A proline in an exposed loop was the most distinctive residue of the site, standing between a cysteine and a glycine with a leucine close by. It belonged to the target, an RlpA-like double-psi beta-barrel domain-containing protein from Agaricomycetes, against which a 67-residue minibinder was varied. All structures and effects described here were computed predictions of the interface, and none was measured.

Target sequence: MVFYLNQSVLPCLALSFGMVKALTGEATWYTPNGGLGACGAPLQNFEHIVALSSDQYAKGSTCGRRVQVYYKEKSVVATVGDLCPGCGPNSLDLTSSAFEKLTSLDDGRILVTWHYA

Starting binder: VKRPKTKRSREIAREIERYYDDAAIRRMLYRARSGGPRVLSAIMSEDEARLWVEQMERVLAEREAAA

Modelled complex:
Amino acid sequence: MVFYLNQSVLPCLALSFGMVKALTGEATWYTPNGGLGACGAPLQNFEHIVALSSDQYAKGSTCGRRVQVYYKEKSVVATVGDLCPGCGPNSLDLTSSAFEKLTSLDDGRILVTWHYA
Amino acid sequence: VKRPKTKRSREIAREIERYYDDAAIRRMLYRARSGGPRVLSAIMSEDEARLWVEQMERVLAEREAAA
């Protein structure tokens, strides 16, 4: 028995916004170059890491959580490993490797939608 | 003419007091001492980054004195 249509279509389309708190903010990129992240680990540029705005970082309570980030038809999953001082509300600072999954580094600053995974 | 640095410094200190744990402050200060204050944020000017370092140091010192 094949449940082809029931598994792949309805849950992806109908419920994403209703069941997950989606956030909108700017995404930028940086290169931590092995620097110590706010969550306690050295961070490498090849890792998919996000630095959160202060309110989302929330004294480290979100460390180790994952975020799904969307830009146009692209998306990336990144792990909370750092804190971005002075970043605006809901802003993300992604490692360059993670940002490149969304668009060219030359775009610099883009508007994204994201949620905790 | 920009707002007094004391006012901006108070805004930064309040955000650190509200949202930063001591371990994060220590790690970020360590990083800024190694690579300069601008390693804190890709979007921050050097003057702004210096204010953030100063307020991180002040908030941490105040918390340690109160412990």

In the starting model, the binder's Met28, Met44, Trp52 and Met56 gathered around that proline, Pro85. The binder's first helix and the following loop met the target between Ser54 and Lys59, while its second helix laid Arg27 and Arg31 along the target's Gly35 to Gly40. Each variant was made from, and compared with, the best design so far, called the incumbent.

The first variant, R18E+G35R, altered the binder's Arg18, which grazed target Lys59 from the first helix, and its Gly35, which had no stable contact from the second. Following these swaps, the target was predicted to be bound better, and both were kept. Glu18 still only grazed Lys59, but Arg35 hydrogen-bonded to the backbone of target Pro32 and Asn33. Arginine is well suited to reaching a loop's exposed carbonyls, which may explain the gain, although the charge reversal at position 18 could have contributed.

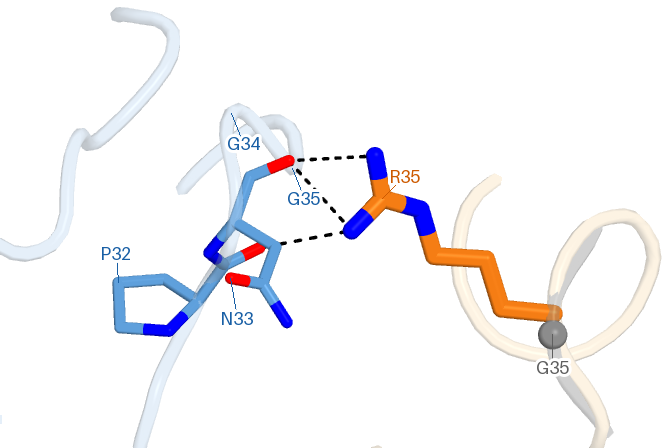
The G35R swap beside target Pro32, Asn33, Gly34 and Gly35, with the old residue in gray, the new one in orange and the target in blue. Dashes in these pictures mark polar contacts in a single prediction; the text goes by what most predictions agree on, which may be fewer bonds.

A42S added a hydroxyl to a binder loop alanine that brushed the target's Trp29, Tyr30 and Asp93. The modelled effect on the binder's hold was a tightening, and the variant became the incumbent. Ser42 formed hydrogen bonds with Thr28 and Asp93 on the target's strands, and the binder's Ile43 settled against Thr28. A small hydroxyl probably satisfied this polar patch without crowding it.

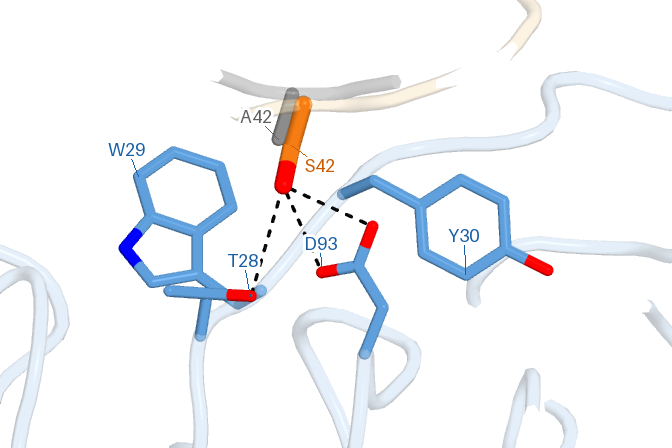
The A42S swap with target Thr28, Trp29, Tyr30 and Asp93.

E18R+A24R restored the binder's arginine near target Lys59 and enlarged Ala24, which rested on target Tyr57 from the second helix. Introducing the pair brought a steep decline in predicted binding, and it was discarded. The binder could no longer be placed reliably, so no new contacts could be read. Arginine may have been too large for the space at position 24, but the reversion's share is unknown.

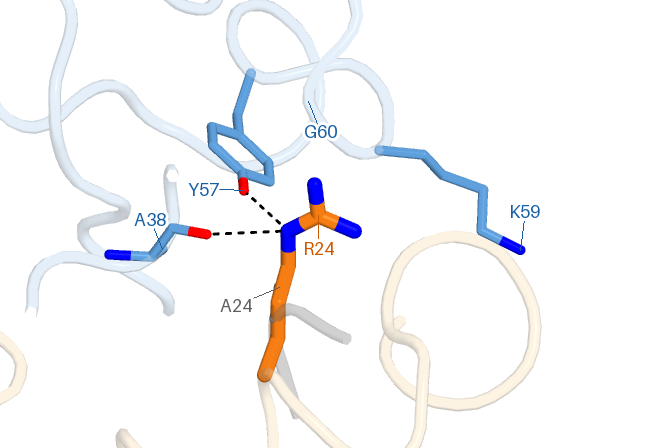
The A24R swap with target Ala38, Tyr57, Lys59 and Gly60.

M28A shortened a methionine of the binder's second helix that lay against target Ala38, Leu83 and Pro85. The computed binding outlook was strongly negative, so methionine stayed. Ala28 made no lasting contact, and the binder's Ile43 left target Thr28. The long, flexible side chain had apparently bridged a nonpolar surface that alanine could not reach.

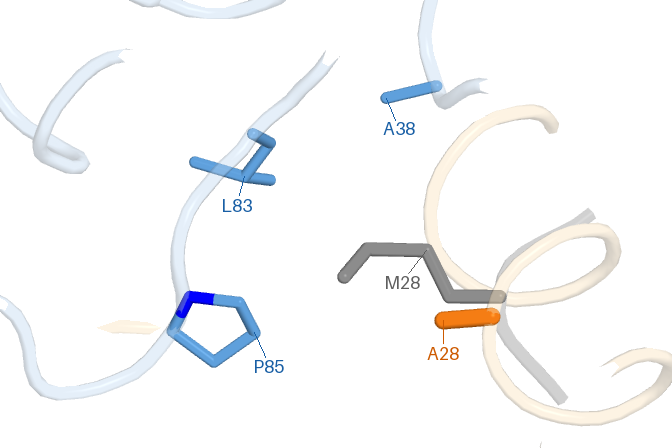
The M28A swap with target Ala38, Leu83 and Pro85.

D21S replaced a binder loop aspartate that hydrogen-bonded to target Tyr57 and leaned on Lys59. The variant looked like a worse binder than the incumbent in the prediction and was set aside. Ser21 lost the hydrogen bond and only skimmed Lys59. Aspartate probably offered both the reach to meet the tyrosine and a favorable charge beside the lysine.

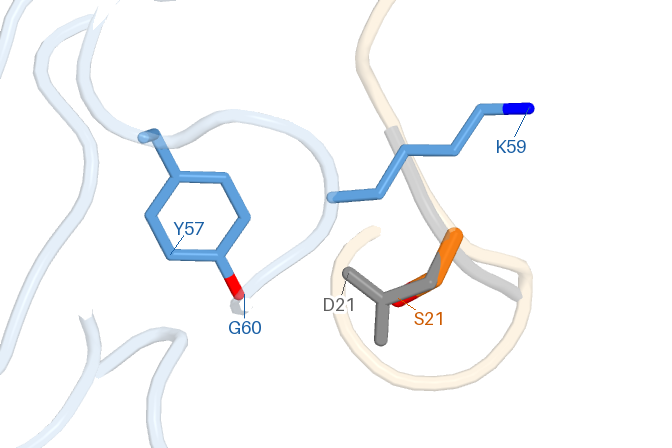
The D21S swap with target Tyr57, Lys59 and Gly60.

Y30A+D47A trimmed the binder's Tyr30, in marginal contact with target Leu36 from the second helix, and its Asp47, which had no steady partner from the third. After these swaps, the target was expected to be bound about as well as by the incumbent, which remained in place. Neither alanine engaged the target, though the binder's Ala24 picked up target Ala38. Both original side chains seemed peripheral.

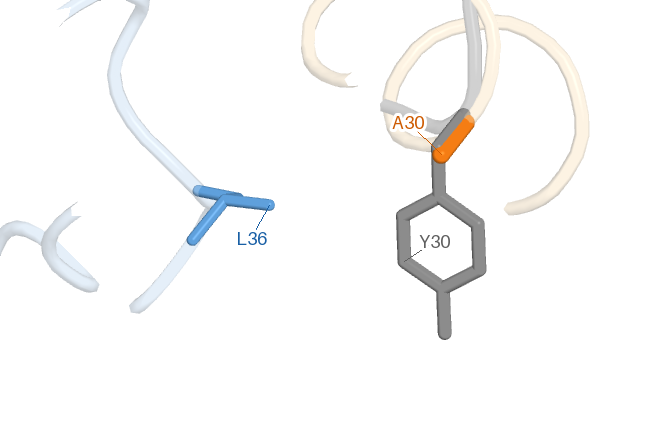
The binder's Y30A swap with target Leu36.

A24V+L40I put beta-branched residues at the binder's Ala24, against target Tyr57, and at its loop residue Leu40, which lightly touched target Leu83 and Pro85. The predicted hold was much looser, and neither swap was retained. Val24 met target Ala38 instead of Tyr57, and the binder's Ile40 and Tyr20 lay on Pro85. Meanwhile its Glu15 stopped packing against target Ser54, and its Tyr19 lost target Asp55 and a backbone hydrogen bond to Lys59. Extra bulk at position 24 may have pried the first helix away, although Ile40 cannot be excluded as a cause.

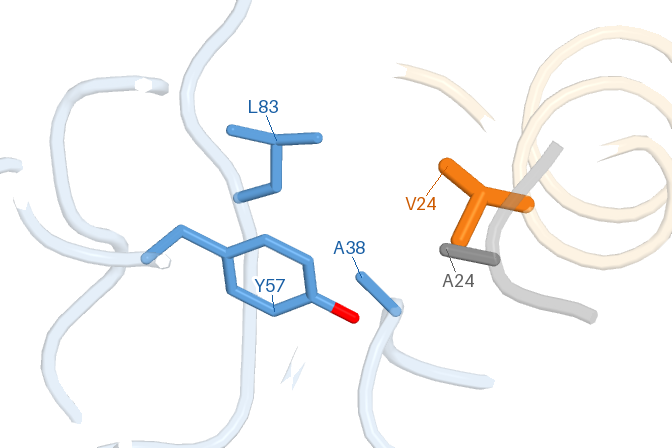
The A24V swap with target Ala38, Tyr57 and Leu83.

M28I+R35K exchanged the binder methionine spanning target Ala38, Leu83 and Pro85, along with the arginine bonded to the backbone of target Pro32 and Asn33. These swaps gave a decline in computed binding, and the incumbent stood. Ile28 kept only Ala38, and Lys35 rested on target Gly35 without the arginine's bonds, while the binder's Ser41 gained a hydrogen bond to the Pro85 backbone. Preserving hydrophobicity and charge was apparently not enough, with side-chain shape mattering at one or both positions.

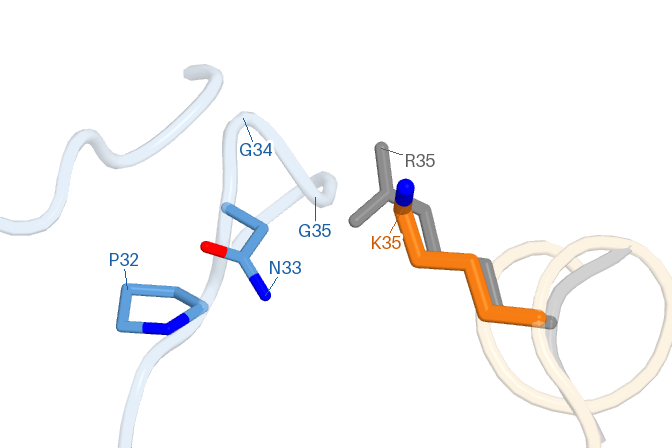
The R35K swap with target Pro32, Asn33, Gly34 and Gly35.

R35V+S42F placed hydrophobic residues where the binder's Arg35 bonded to the target backbone and its Ser42 to target Thr28 and Asp93. The outlook for predicted binding was sharply negative, and the variant was dropped. Val35 found no stable partner, Phe42 lay on Thr28 without hydrogen bonding, and target Ala38 traded the binder's Met28 for Ala24. Losing polar anchors at separate parts of the site was the likely cost, though it could not be divided between the swaps.

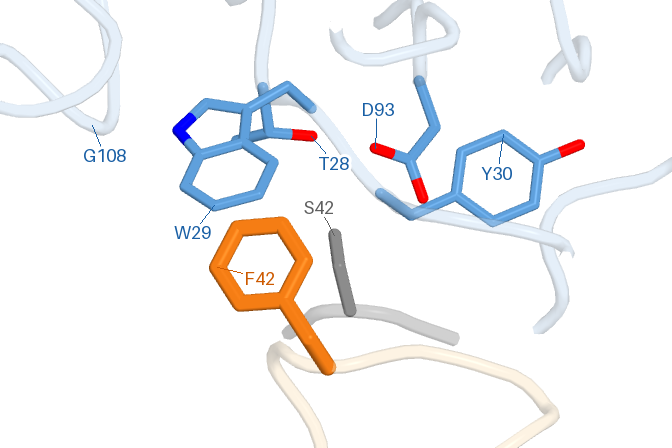
The S42F swap with target Thr28, Trp29, Tyr30, Asp93 and Gly108.

D47A, now alone, removed a charge from the binder's third helix at a position without regular target contact. In the model, this variant looked neither better nor worse than the incumbent, and it was not adopted. Ala47 also stayed clear of the target, consistent with a position outside the interface.

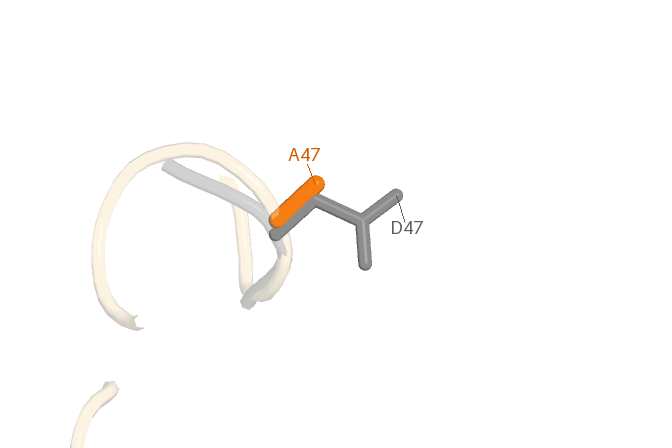
The D47A swap, with no target residue near enough to be drawn.

Y20F+R33Y changed the binder's loop residue Tyr20, which hydrogen-bonded to target Ser54 and lay against Leu83, and its Arg33, a second-helix residue without a steady contact. Following the swaps, the target was predicted to be bound better, making this the new incumbent. Phe20 gave up the hydrogen bond but covered target Pro85 as well as Leu83, while Tyr33 remained unengaged. Without its hydroxyl, the ring may have been freer to settle on the nonpolar patch, although an indirect contribution from Tyr33 remained possible.

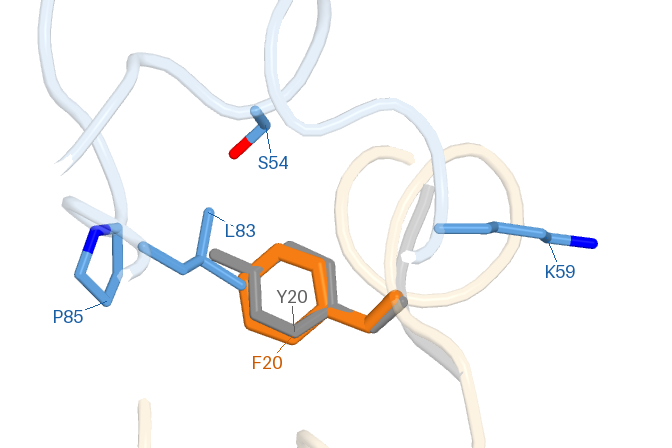
The Y20F swap with target Ser54, Lys59, Leu83 and Pro85.

L51R put a charge in place of a leucine of the binder's third helix that had no persistent contact with the target. The computed hold was neither tighter nor looser, and leucine was retained. Arg51 made no stable contact either, which probably explains the tolerance of so different a residue.

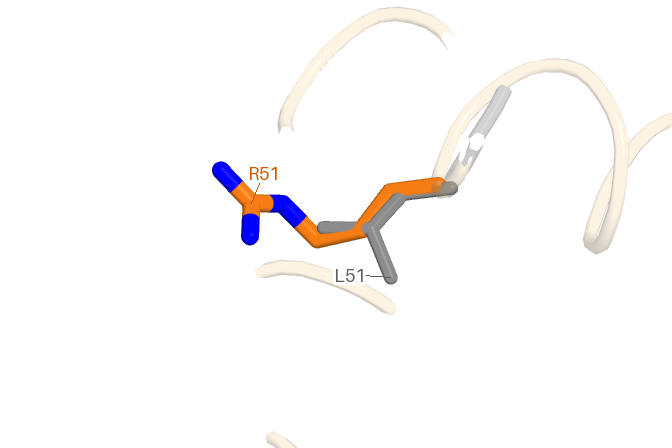
The L51R swap, with no target residue close enough to appear.

F20M+I43D altered two binder loop residues, Phe20 on target Leu83 and Pro85, and Ile43 on target Cys87. Making these swaps lowered predicted binding, so neither went forward. Met20 touched only Leu83, and Asp43 exchanged the cysteine contact for a salt bridge with target Arg109. The binder's Met28 also lost Leu83, while its Met56 gained Pro85. The new ion pair seemingly failed to repay the disturbed hydrophobic packing.

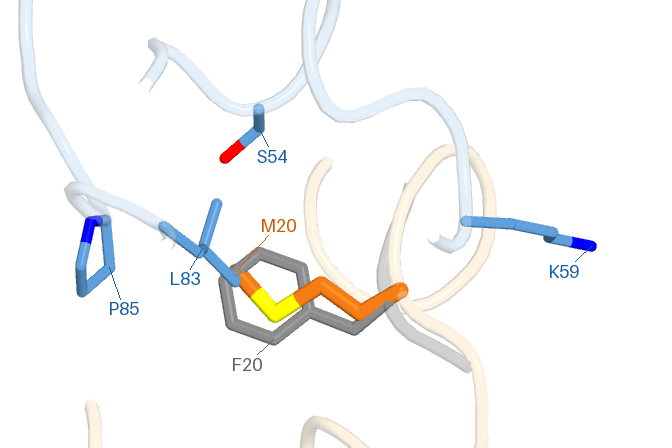
The F20M swap with target Ser54, Lys59, Leu83 and Pro85.

D21T+R35G replaced the binder aspartate bonded to target Tyr57 and returned the arginine bonded to target Pro32 and Asn33 to glycine. The modelled binding outlook was negative, leaving the incumbent unchanged. Thr21 still leaned on target Lys59 but lacked the bond to Tyr57, and the glycine held nothing. The binder's Ser42 regained a hydrogen bond to target Thr28, and its Arg63 no longer sat near the like charge of Lys59, but the losses at the swapped positions presumably weighed more.

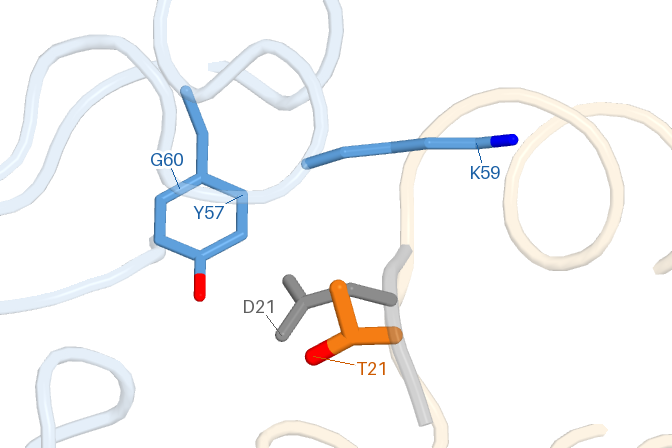
The D21T swap with target Tyr57, Lys59 and Gly60.

S41F enlarged a binder loop serine at the fringe of target Cys84 and Pro85. The variant was predicted to be a worse binder than the incumbent and was rejected. Phe41 lay against Pro85, and the binder's Ile43 gained contact with Cys84. These added contacts did not explain the decline.

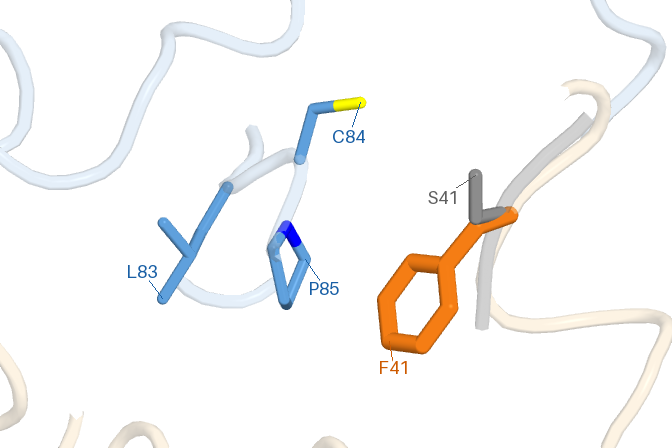
The S41F swap with target Leu83, Cys84 and Pro85.

R27P+L40K changed the binder's Arg27, which ran along target Leu36, Ala38 and Gly40 and hydrogen-bonded to the Ala38 backbone, and its Leu40, at the edge of target Leu83 and Pro85. After these swaps, the target was expected to be bound far worse, and the incumbent was kept. The binder shifted, with Pro27 on target Leu36 and Gly37, and Lys40 against target Tyr30 and salt-bridged to Asp93. Its Asp21 gained packing on target Tyr57 and its Ser41 a bond to the target's Gly108 backbone, but Arg35 and Ser42 lost their hydrogen bonds. Proline may have distorted the second helix, and lysine may have displaced Ser42 from Asp93.

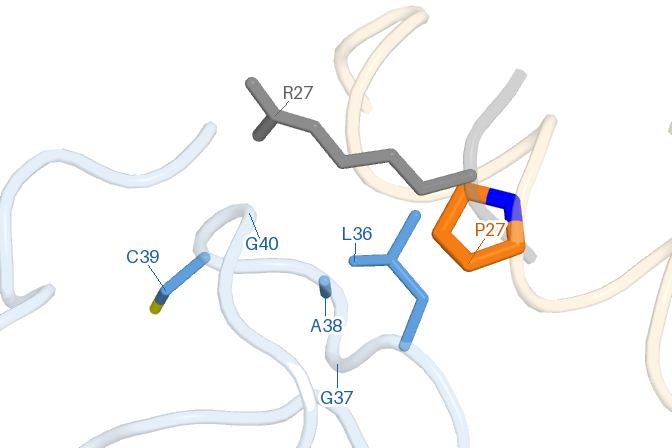
The R27P swap with target Leu36, Gly37, Ala38, Cys39 and Gly40.

F20A removed the binder ring that covered target Leu83 and Pro85. The effect on the predicted hold was a marked loosening, and phenylalanine stayed. Ala20 scarcely reached target Lys59 and Leu83, although the binder's Ala24 gained target Ala38. As a single swap, this supported the inference that the ring's packing was a major part of the interface.

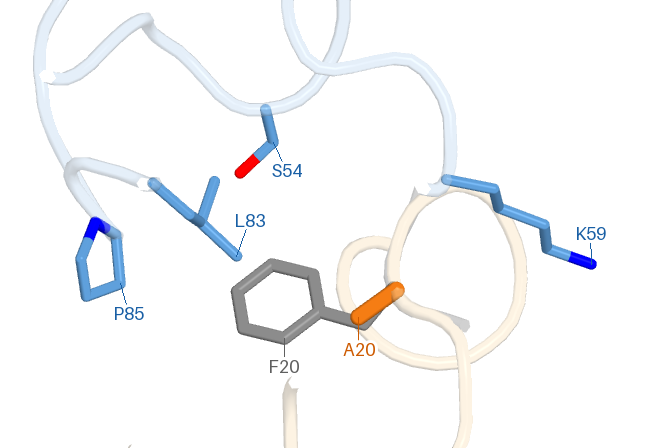
The F20A swap with target Ser54, Lys59, Leu83 and Pro85.

The best design overall was the incumbent established by Y20F+R33Y, which carried R18E+Y20F+R33Y+G35R+A42S relative to the start. It was predicted to bind far better than the starting design, with a confidently modelled interface.

Final binder: VKRPKTKRSREIAREIEEYFDDAAIRRMLYRAYSRGPRVLSSIMSEDEARLWVEQMERVLAEREAAA

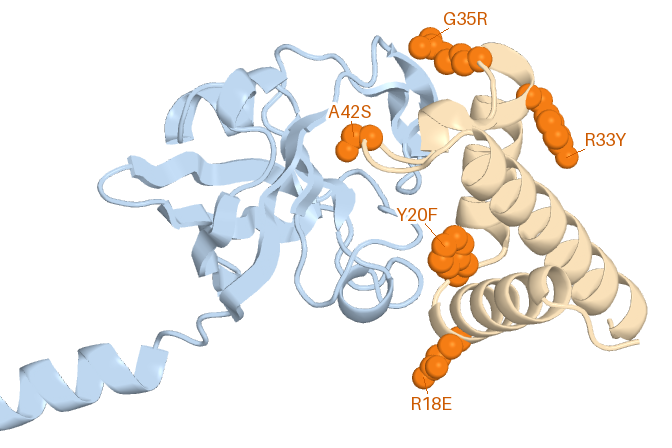
The whole final complex, with the target in pale blue, the binder in pale orange and the side chains that differ from the start as orange spheres.

The predictions favored a binder that covered the target's Leu83 and Pro85 with large nonpolar side chains, particularly phenylalanine at binder position 20 and methionine at 28. The binder's Ile43, Met44 and Trp52 extended this cover along the same target loop, though none was tested alone. Around that center, the models preferred well-placed polar groups: aspartate at 21 for target Tyr57, serine at 42 for target Asp93 and, on the evidence of paired swaps, arginine at 35 for the backbone of target Pro32 and Asn33. The binder's Arg27 and Arg31 also held target backbone, the latter pairing with target Asp82, while its unvaried Glu15 and Tyr19 met the region around target Ser54.

The predictions argued against trimming binder positions 20 and 28 or placing phenylalanine at 41. With less certainty, because the swaps came in pairs, they also disfavored enlarging Ala24, putting proline at 27, a ring at 42, or a charge at 40 or 43. Positions 30, 47 and 51 tolerated the swaps tried. Throughout, a new contact or salt bridge was no guarantee of better predicted binding, and the favored designs kept the nonpolar center covered while adding hydrogen bonds at its rim.